# Fitting a nanobody to the regulator PuuR

This site on PuuR, a helix-turn-helix transcriptional regulator from Bacillaceae, mixes oily side chains with charges of both signs. A binder has to cover the hydrophobic surface while leaving each charge either a partner or access to water.

Target sequence: MELDKEIGEKLKKIRKEKTGMSTREAGRRIGVSNSYVSRIENGRIPSLSTLQKLCDLYGISLQSLFGKEVETPKELEGKVKWIAFGEEMEEDELTPEDIKSILKFLDKRSKKD

Starting nanobody: QVQLVESGGGLVQAGGSLRLSCAASGFTFSSNGMRWYRQAPGKEREWVAAIGDGGDGPYYADSVKGRFTISRDNAKNTVYLQMNSLKPEDTAVYYCNVLRILTLRYDEDYWGQGTQVTVSA

Here is the predicted structure of the unmutated complex.
Amino acid sequence: MELDKEIGEKLKKIRKEKTGMSTREAGRRIGVSNSYVSRIENGRIPSLSTLQKLCDLYGISLQSLFGKEVETPKELEGKVKWIAFGEEMEEDELTPEDIKSILKFLDKRSKKD
Amino acid sequence: QVQLVESGGGLVQAGGSLRLSCAASGFTFSSNGMRWYRQAPGKEREWVAAIGDGGDGPYYADSVKGRFTISRDNAKNTVYLQMNSLKPEDTAVYYCNVLRILTLRYDEDYWGQGTQVTVSA
Repeated sequence: MELDKEIGEKLKKIRKEKTGMSTREAGRRIGVSNSYVSRIENGRIPSLSTLQKLCDLYGISLQSLFGKEVETPKELEGKVKWIAFGEEMEEDELTPEDIKSILKFLDKRSKKD
Repeated sequence: QVQLVESGGGLVQAGGSLRLSCAASGFTFSSNGMRWYRQAPGKEREWVAAIGDGGDGPYYADSVKGRFTISRDNAKNTVYLQMNSLKPEDTAVYYCNVLRILTLRYDEDYWGQGTQVTVSA
């Protein structure tokens, strides 16, 4: 498991795809160097204070990087089993997209039923 | 389902002000950060402002800093963009956005339909 690297990669993807900022631009806004932002994105997880600043800059929740976030009753009914199942897949890095792909394959191509 | 509905756009003269609102539903608003983007005709959509889930540390694109203020009201599930000292180059469709991170490998990105802001010279 490489949680630190996964968090770093997620932050990098969000910076590039959702904000369009360079590491220099992101660093300037939260008061760190561009190389410090790059090190975070490579898995050098900073203090919670710095990580919160980066999440605030990107408009995302710090809590969702480490846990589930959905609470609406209707939406939760459809996702609770999914989230719980995903947590059971902890060791093997399976994502909801991976599961969707498997289900689509099985649903249309089952010859045993 | 997740819905984001922007309002408050319109036509205003340069130097004027507008306040945009984005009403959100279908997710836990208080636990998600929100963002504003804009897109002028023939240009790529660009980031304008971001606010975290606690309303702390709002951040702005350089082109709007000092003139725009993002804020949120968690009781009303609404994010706002107060736009002051408007310039013709602020003319665009303004979108609010939420990125819901469900796991590190799975997120859902939602956009409103947008609200037009037109700033005349």

The structures and binding effects here are computed, so treat them as plausible estimates, not measurements. Residues are numbered sequentially along each chain, without an antibody numbering scheme. Every replacement is made in the working design, the best nanobody so far.

## CDR2 and the CDR3 loop

Binder G54 has no steady target contact. Does G54->P give PuuR a stronger partner?

Result: No, a far weaker one is predicted. No reliable binding arrangement emerges, and the contacts do not explain why.

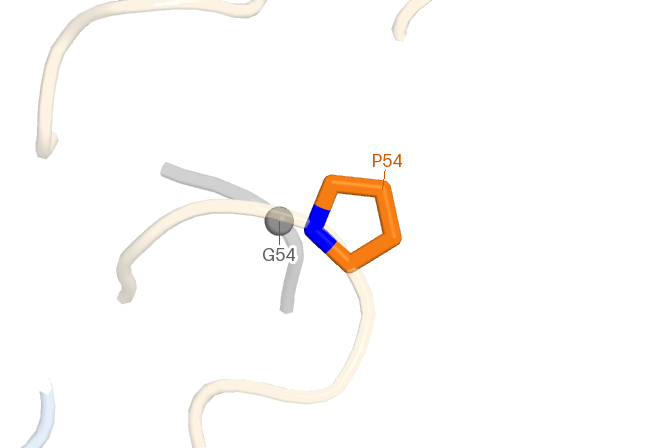
G54->P, with the old residue gray and the new orange; target residues, blue in other close-ups, are too distant to appear. These views use one predicted model apiece and draw its polar contacts as dashes; a bond that most other predictions lack is treated as absent in the text.

Binder L102 grazes target G67 and K68. Is L102->N expected to raise or lower affinity?

Result: To lower it sharply. The complex becomes uncertain; perhaps the loop needs leucine's hydrophobic bulk despite its light contact.

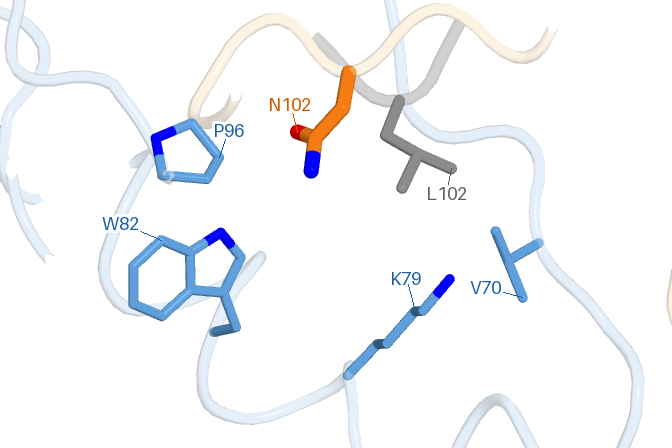
L102->N overlaid on the earlier pose, with target V70, K79, W82 and P96.

Binder D109 forms a salt bridge with target K18. With D109->E, would the nanobody hold on more firmly?

Result: Yes, more firmly, in the prediction. E109 keeps the bridge and also rests against K18, probably thanks to its extra methylene. The replacement enters the working design.

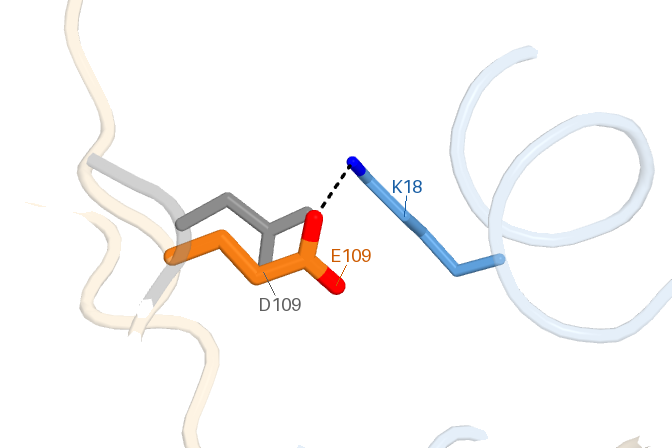
D109->E beside target K18.

Binder R105 pairs with the charge of target E6. Is R105->K tolerated without loss of affinity?

Result: Yes, predicted affinity is about unchanged. Lysine pairs with target E90 instead, apparently an even trade. The working design keeps arginine.

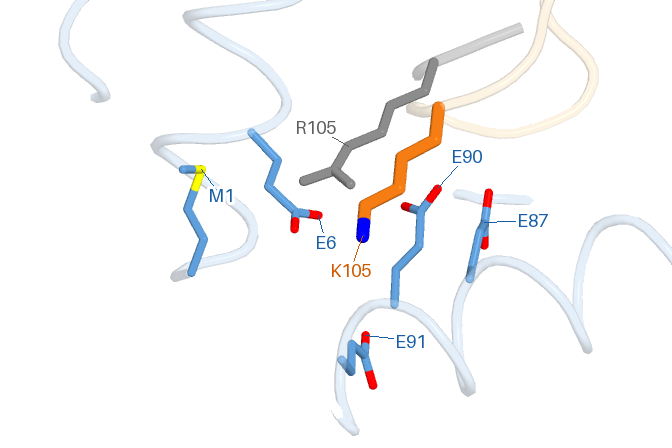
R105->K with target E6, E87, E90 and E91.

## CDR1 and the hydrophobic patch

Binder G26 brushes target E71, while binder Y106 lies against target L76. Do G26->R and Y106->F make a stronger partner?

Result: No, an equivalent one is predicted, and neither is kept. R26 finds no steady contact, F106 meets target I83 and E87, and binder N32 gains a hydrogen bond to the backbone of target S61.

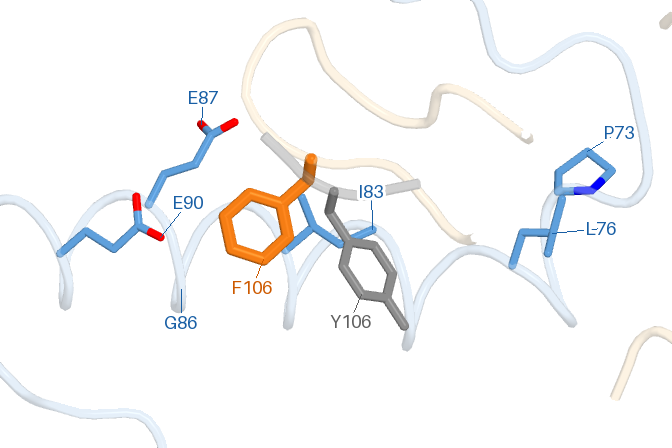
Y106->F with target L76, I83 and E87.

Binder T28 hydrogen-bonds to target E71, and binder L99 nestles against target I14, K18 and I60. Should T28->N with L99->R enhance or reduce affinity?

Result: A large reduction is expected, with no dependable pose. Arginine probably suits neither the isoleucines nor the positive lysine, though the two replacements are not separated.

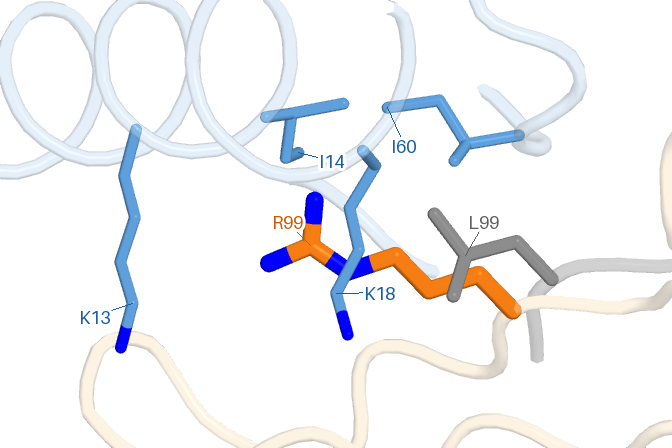
L99->R among target K13, I14, K18 and I60.

The backbone of binder S31 hydrogen-bonds to target S61. Would S31->Q tighten the hold?

Result: No, the modelled hold is about as firm as before. The bond survives, presumably because it does not use the binder's side chain. Serine stays.

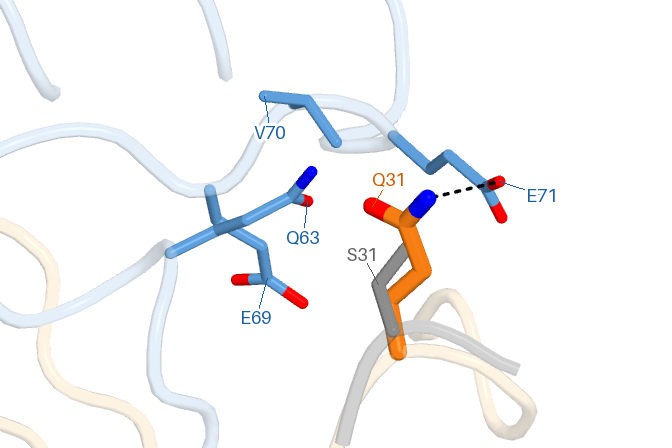
S31->Q near target Q63, E69, V70 and E71.

Binder R35 hydrogen-bonds to the backbone of target Y58 and leans on G59. Can R35->P be made without losing affinity?

Result: Yes, computed affinity stays about level. The nanobody shifts, and P35 retains only the G59 contact. Binder D56 loses a backbone hydrogen bond and binder E109 its packing, but binder W47 reaches target L57 and binder N97 hydrogen-bonds to target K18, perhaps compensating. The replacement is not kept.

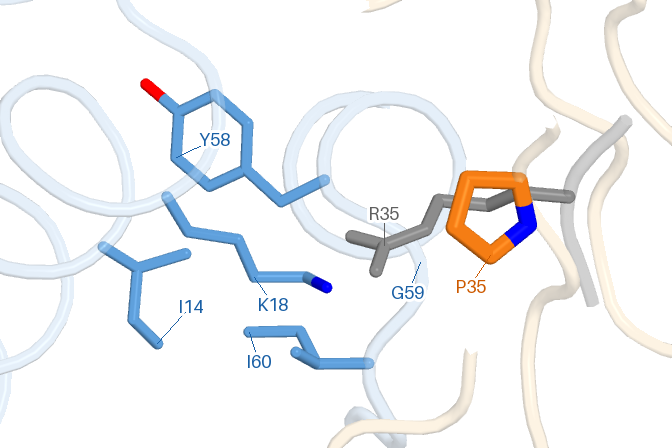
R35->P with target K18, Y58, G59 and I60.

Binder L99 contacts target I14, K18 and I60. Does the isomer swap L99->I give PuuR a stronger partner?

Result: No, a much weaker one is predicted. I99 reaches only K18, and binder L104 loses contact with target K10. Branching nearer the backbone seems to fit this patch poorly, even with similar hydrophobicity.

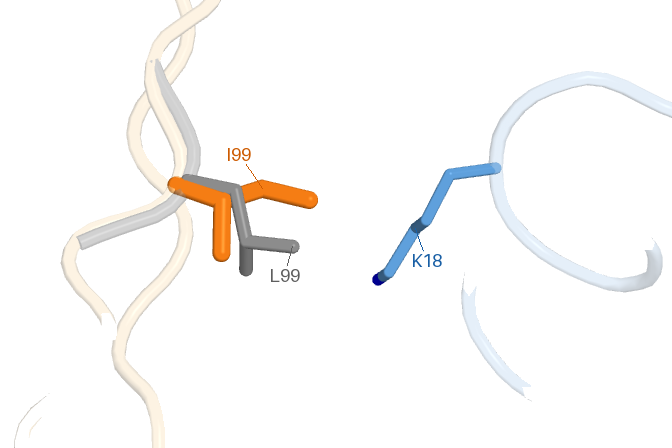
L99->I beside target K18, with the old binder overlaid on the new pose.

## Around target D56 and I60

Binder I51 skims target D56 and G59. Binder D56 lies against target K53 and D56, making a backbone hydrogen bond to the latter despite their like charges. Is I51->D with D56->E expected to enhance or reduce affinity?

Result: To reduce it greatly, leaving the pose unresolved. Glutamate preserves the like charge, and aspartate at 51 may disturb the nanobody's core; either could contribute.

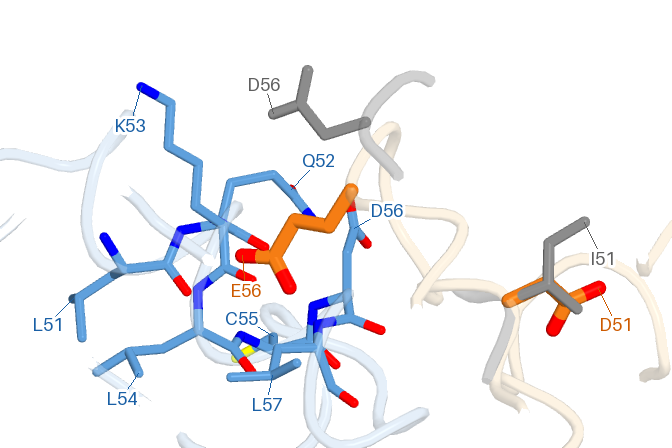
I51->D and D56->E overlaid on the earlier pose, near target K53, D56 and L57.

Binder R35 contacts target Y58 and G59, and binder I101 sits against target K10, I60 and S64. Would R35->A with I101->N grip more firmly?

Result: No, the predicted grip is far weaker, with no convincing complex. Since position 35 tolerates proline, the polar residue at 101 is the likelier cause, though it is not tested alone.

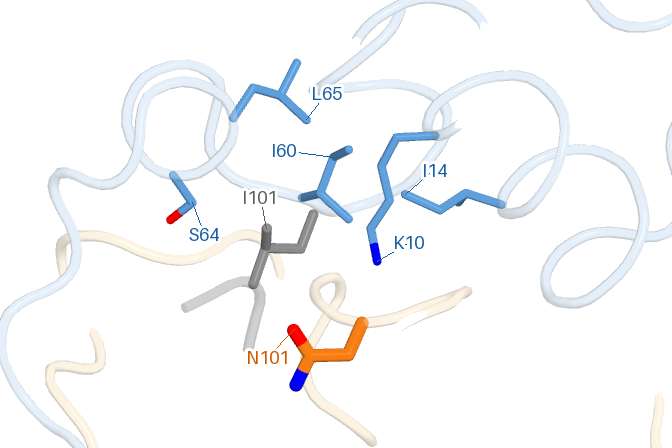
I101->N overlaid on the earlier pose, with target K10, I60 and S64.

Binder Y106 rests on target L76. Is Y106->W tolerated without loss of affinity?

Result: No, predicted affinity falls. Tryptophan makes no steady contact, suggesting that its double ring fits less well than the single ring of tyrosine or phenylalanine.

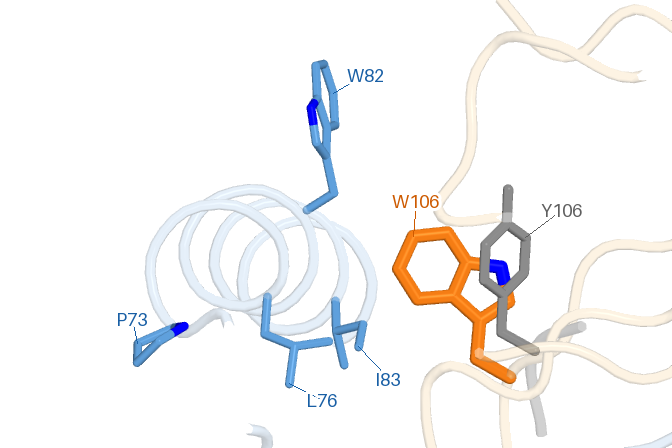
Y106->W with target P73, L76, W82 and I83.

Binder G52 just reaches target D56. Does G52->Y offer PuuR a stronger partner?

Result: No, the computed partner is far weaker and cannot be placed reliably. There is probably too little room for a ring.

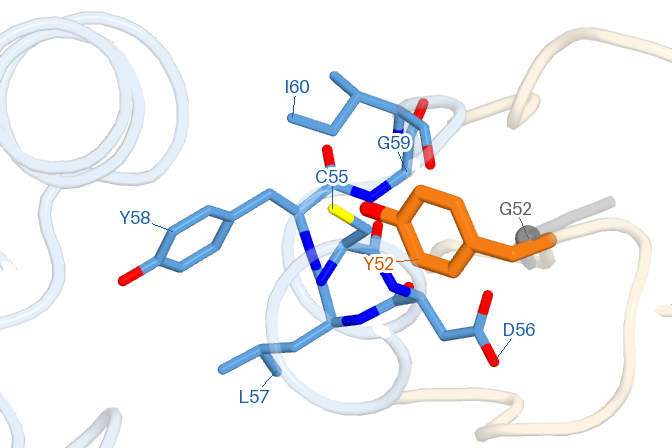
G52->Y overlaid on the earlier pose, beside target C55 through I60.

Binder G55 grazes target D56, and binder I101 contacts target K10, I60 and S64. Should G55->L with I101->L raise or lower affinity?

Result: A steep drop is expected. The pose shifts: L55 still only grazes D56, while L101 leaves K10 and meets target I14, I60, S64 and L65. These contacts do not show which replacement is responsible.

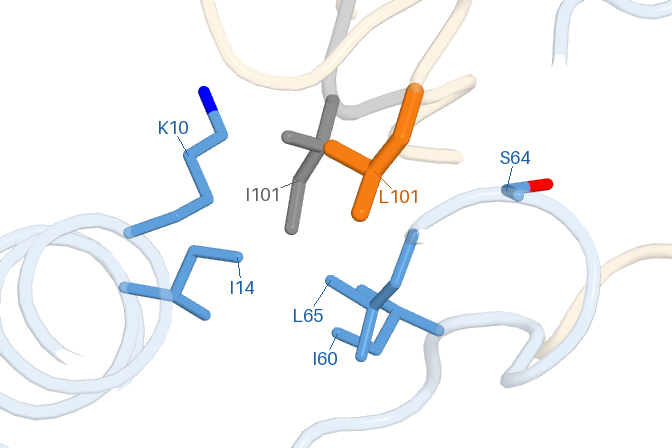
I101->L among target K10, I14, I60, S64 and L65.

Binder G54 now brushes target Q52 and D56, while binder D56 contacts target K53 and the like-charged D56. Would G54->P with D56->G hold the target more firmly?

Result: Yes, a firmer hold is predicted, and both join the working design. In a shifted pose, P54 has no steady contact, G56 only skims target D56, and binder S31 loses its bond to target S61. Glycine may relieve charge repulsion or let the loop accommodate proline, which fares badly alone in the starting design. D56->G is not tested separately.

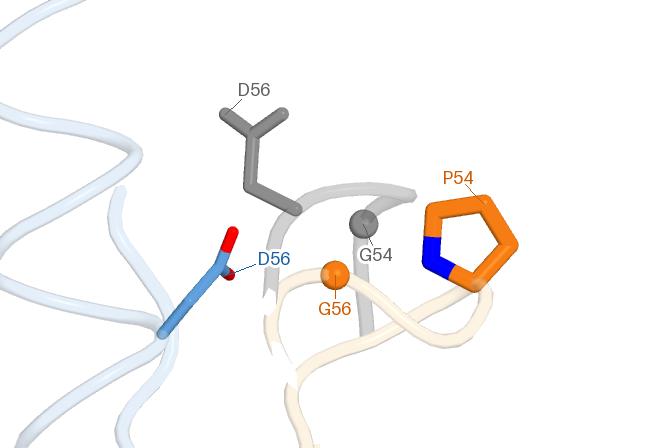
G54->P and D56->G near target D56, with the old binder overlaid on the new pose.

## The base of CDR2 and the contacts with target K18

Binder A50 lightly touches target D56, L57 and G59. Does affinity survive A50->L?

Result: No, much of the predicted affinity is lost. No trustworthy pose remains, plausibly because leucine crowds a close approach.

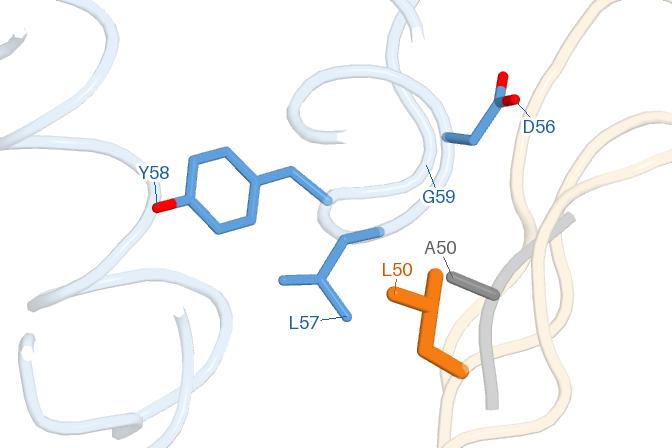
A50->L beside target D56, L57, Y58 and G59.

Binder L99 lies against target I14, K18 and I60, while binder T103 has no steady contact. Do L99->I and T103->V make a stronger partner?

Result: No, a far weaker one is predicted. I99 again misses I14, and V103 finds no steady partner. Binder S31, A50 and I101 gain contacts, but Y37, W47 and D62 lose some. The earlier result for L99->I alone points to that replacement.

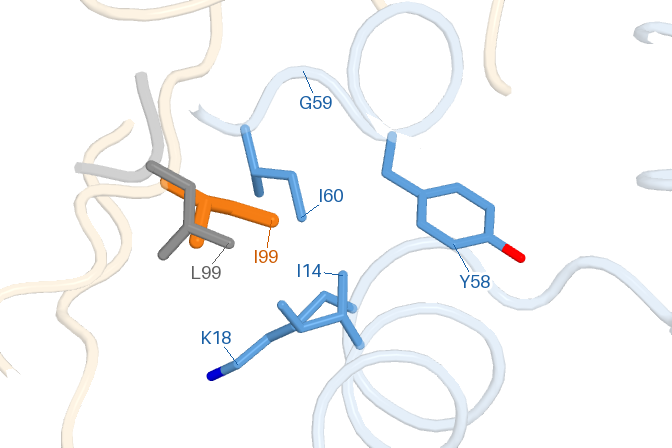
L99->I with target I14, K18 and I60.

Binder A50 sits just within reach of target D56, L57 and G59. Is A50->Y expected to enhance or reduce affinity?

Result: To reduce it severely. As with leucine, the complex is uncertain, again suggesting limited space.

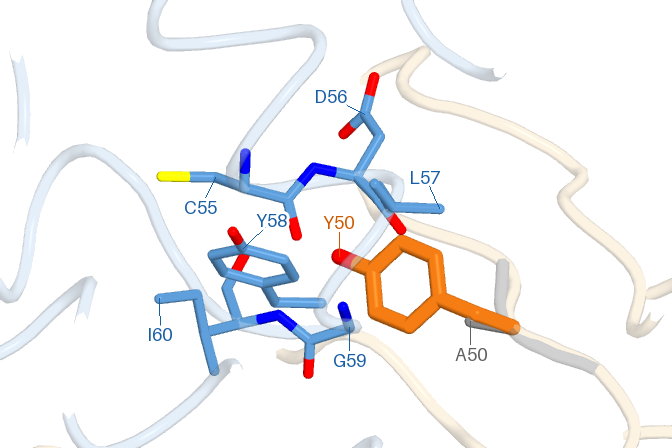
A50->Y overlaid on the earlier pose, beside target C55 through I60.

Binder G52 brushes target D56, and binder E109 rests against target K18 in a salt bridge. Would G52->D with E109->K strengthen the hold?

Result: No, the modelled hold is far weaker, with no settled arrangement. Each replacement would bring like charges together, so either or both may be responsible.

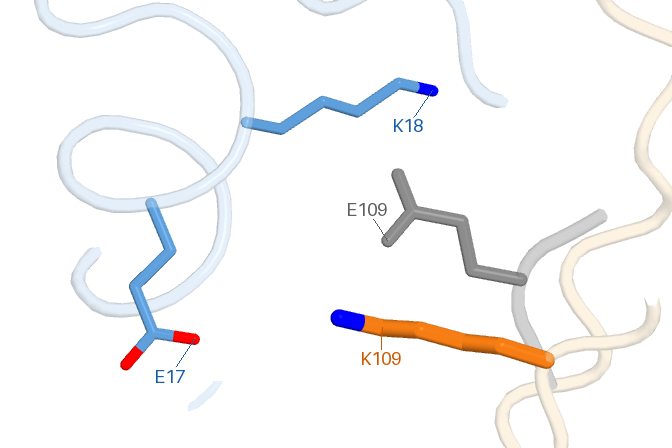
E109->K near target E17 and K18.

## The whole interface

The best design carries G54->P, D56->G and D109->E. It is predicted to bind far better than the starting nanobody, and its interface is modelled with confidence.

Final nanobody: QVQLVESGGGLVQAGGSLRLSCAASGFTFSSNGMRWYRQAPGKEREWVAAIGDPGGGPYYADSVKGRFTISRDNAKNTVYLQMNSLKPEDTAVYYCNVLRILTLRYDEEYWGQGTQVTVSA

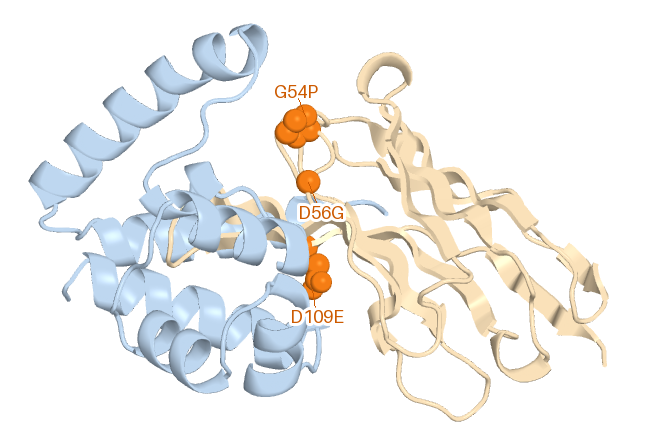
The final complex, with the target pale blue, the binder pale orange and the changed side chains as orange spheres.

What does PuuR want from a binder? The predictions favor a hydrophobic center in CDR3: leucine at 99 against target I14, K18 and I60, with binder I101 and L104 covering the surface around target K10. Binder Y37, W47 and Y59 add aromatic contacts, though these are never varied.

Around that center, the favored design matches charges. Glutamate at 109 suits target K18 better than aspartate does. Binder D107 pairs with target K10, binder D62 with target R28 and R29, and binder R100 and R105 with target E71 and E6, respectively. Near target D56, the predictions favor small binder residues at 50 and 52, and glycine at 56 together with proline at 54.

They argue against bulk at 50 or 52, isoleucine at 99, asparagine at 102, tryptophan at 106 and proline at 54 on its own. Less certainly, since the evidence comes from paired replacements, they also disfavor polar residues in the hydrophobic center and like charges facing target K18 or D56.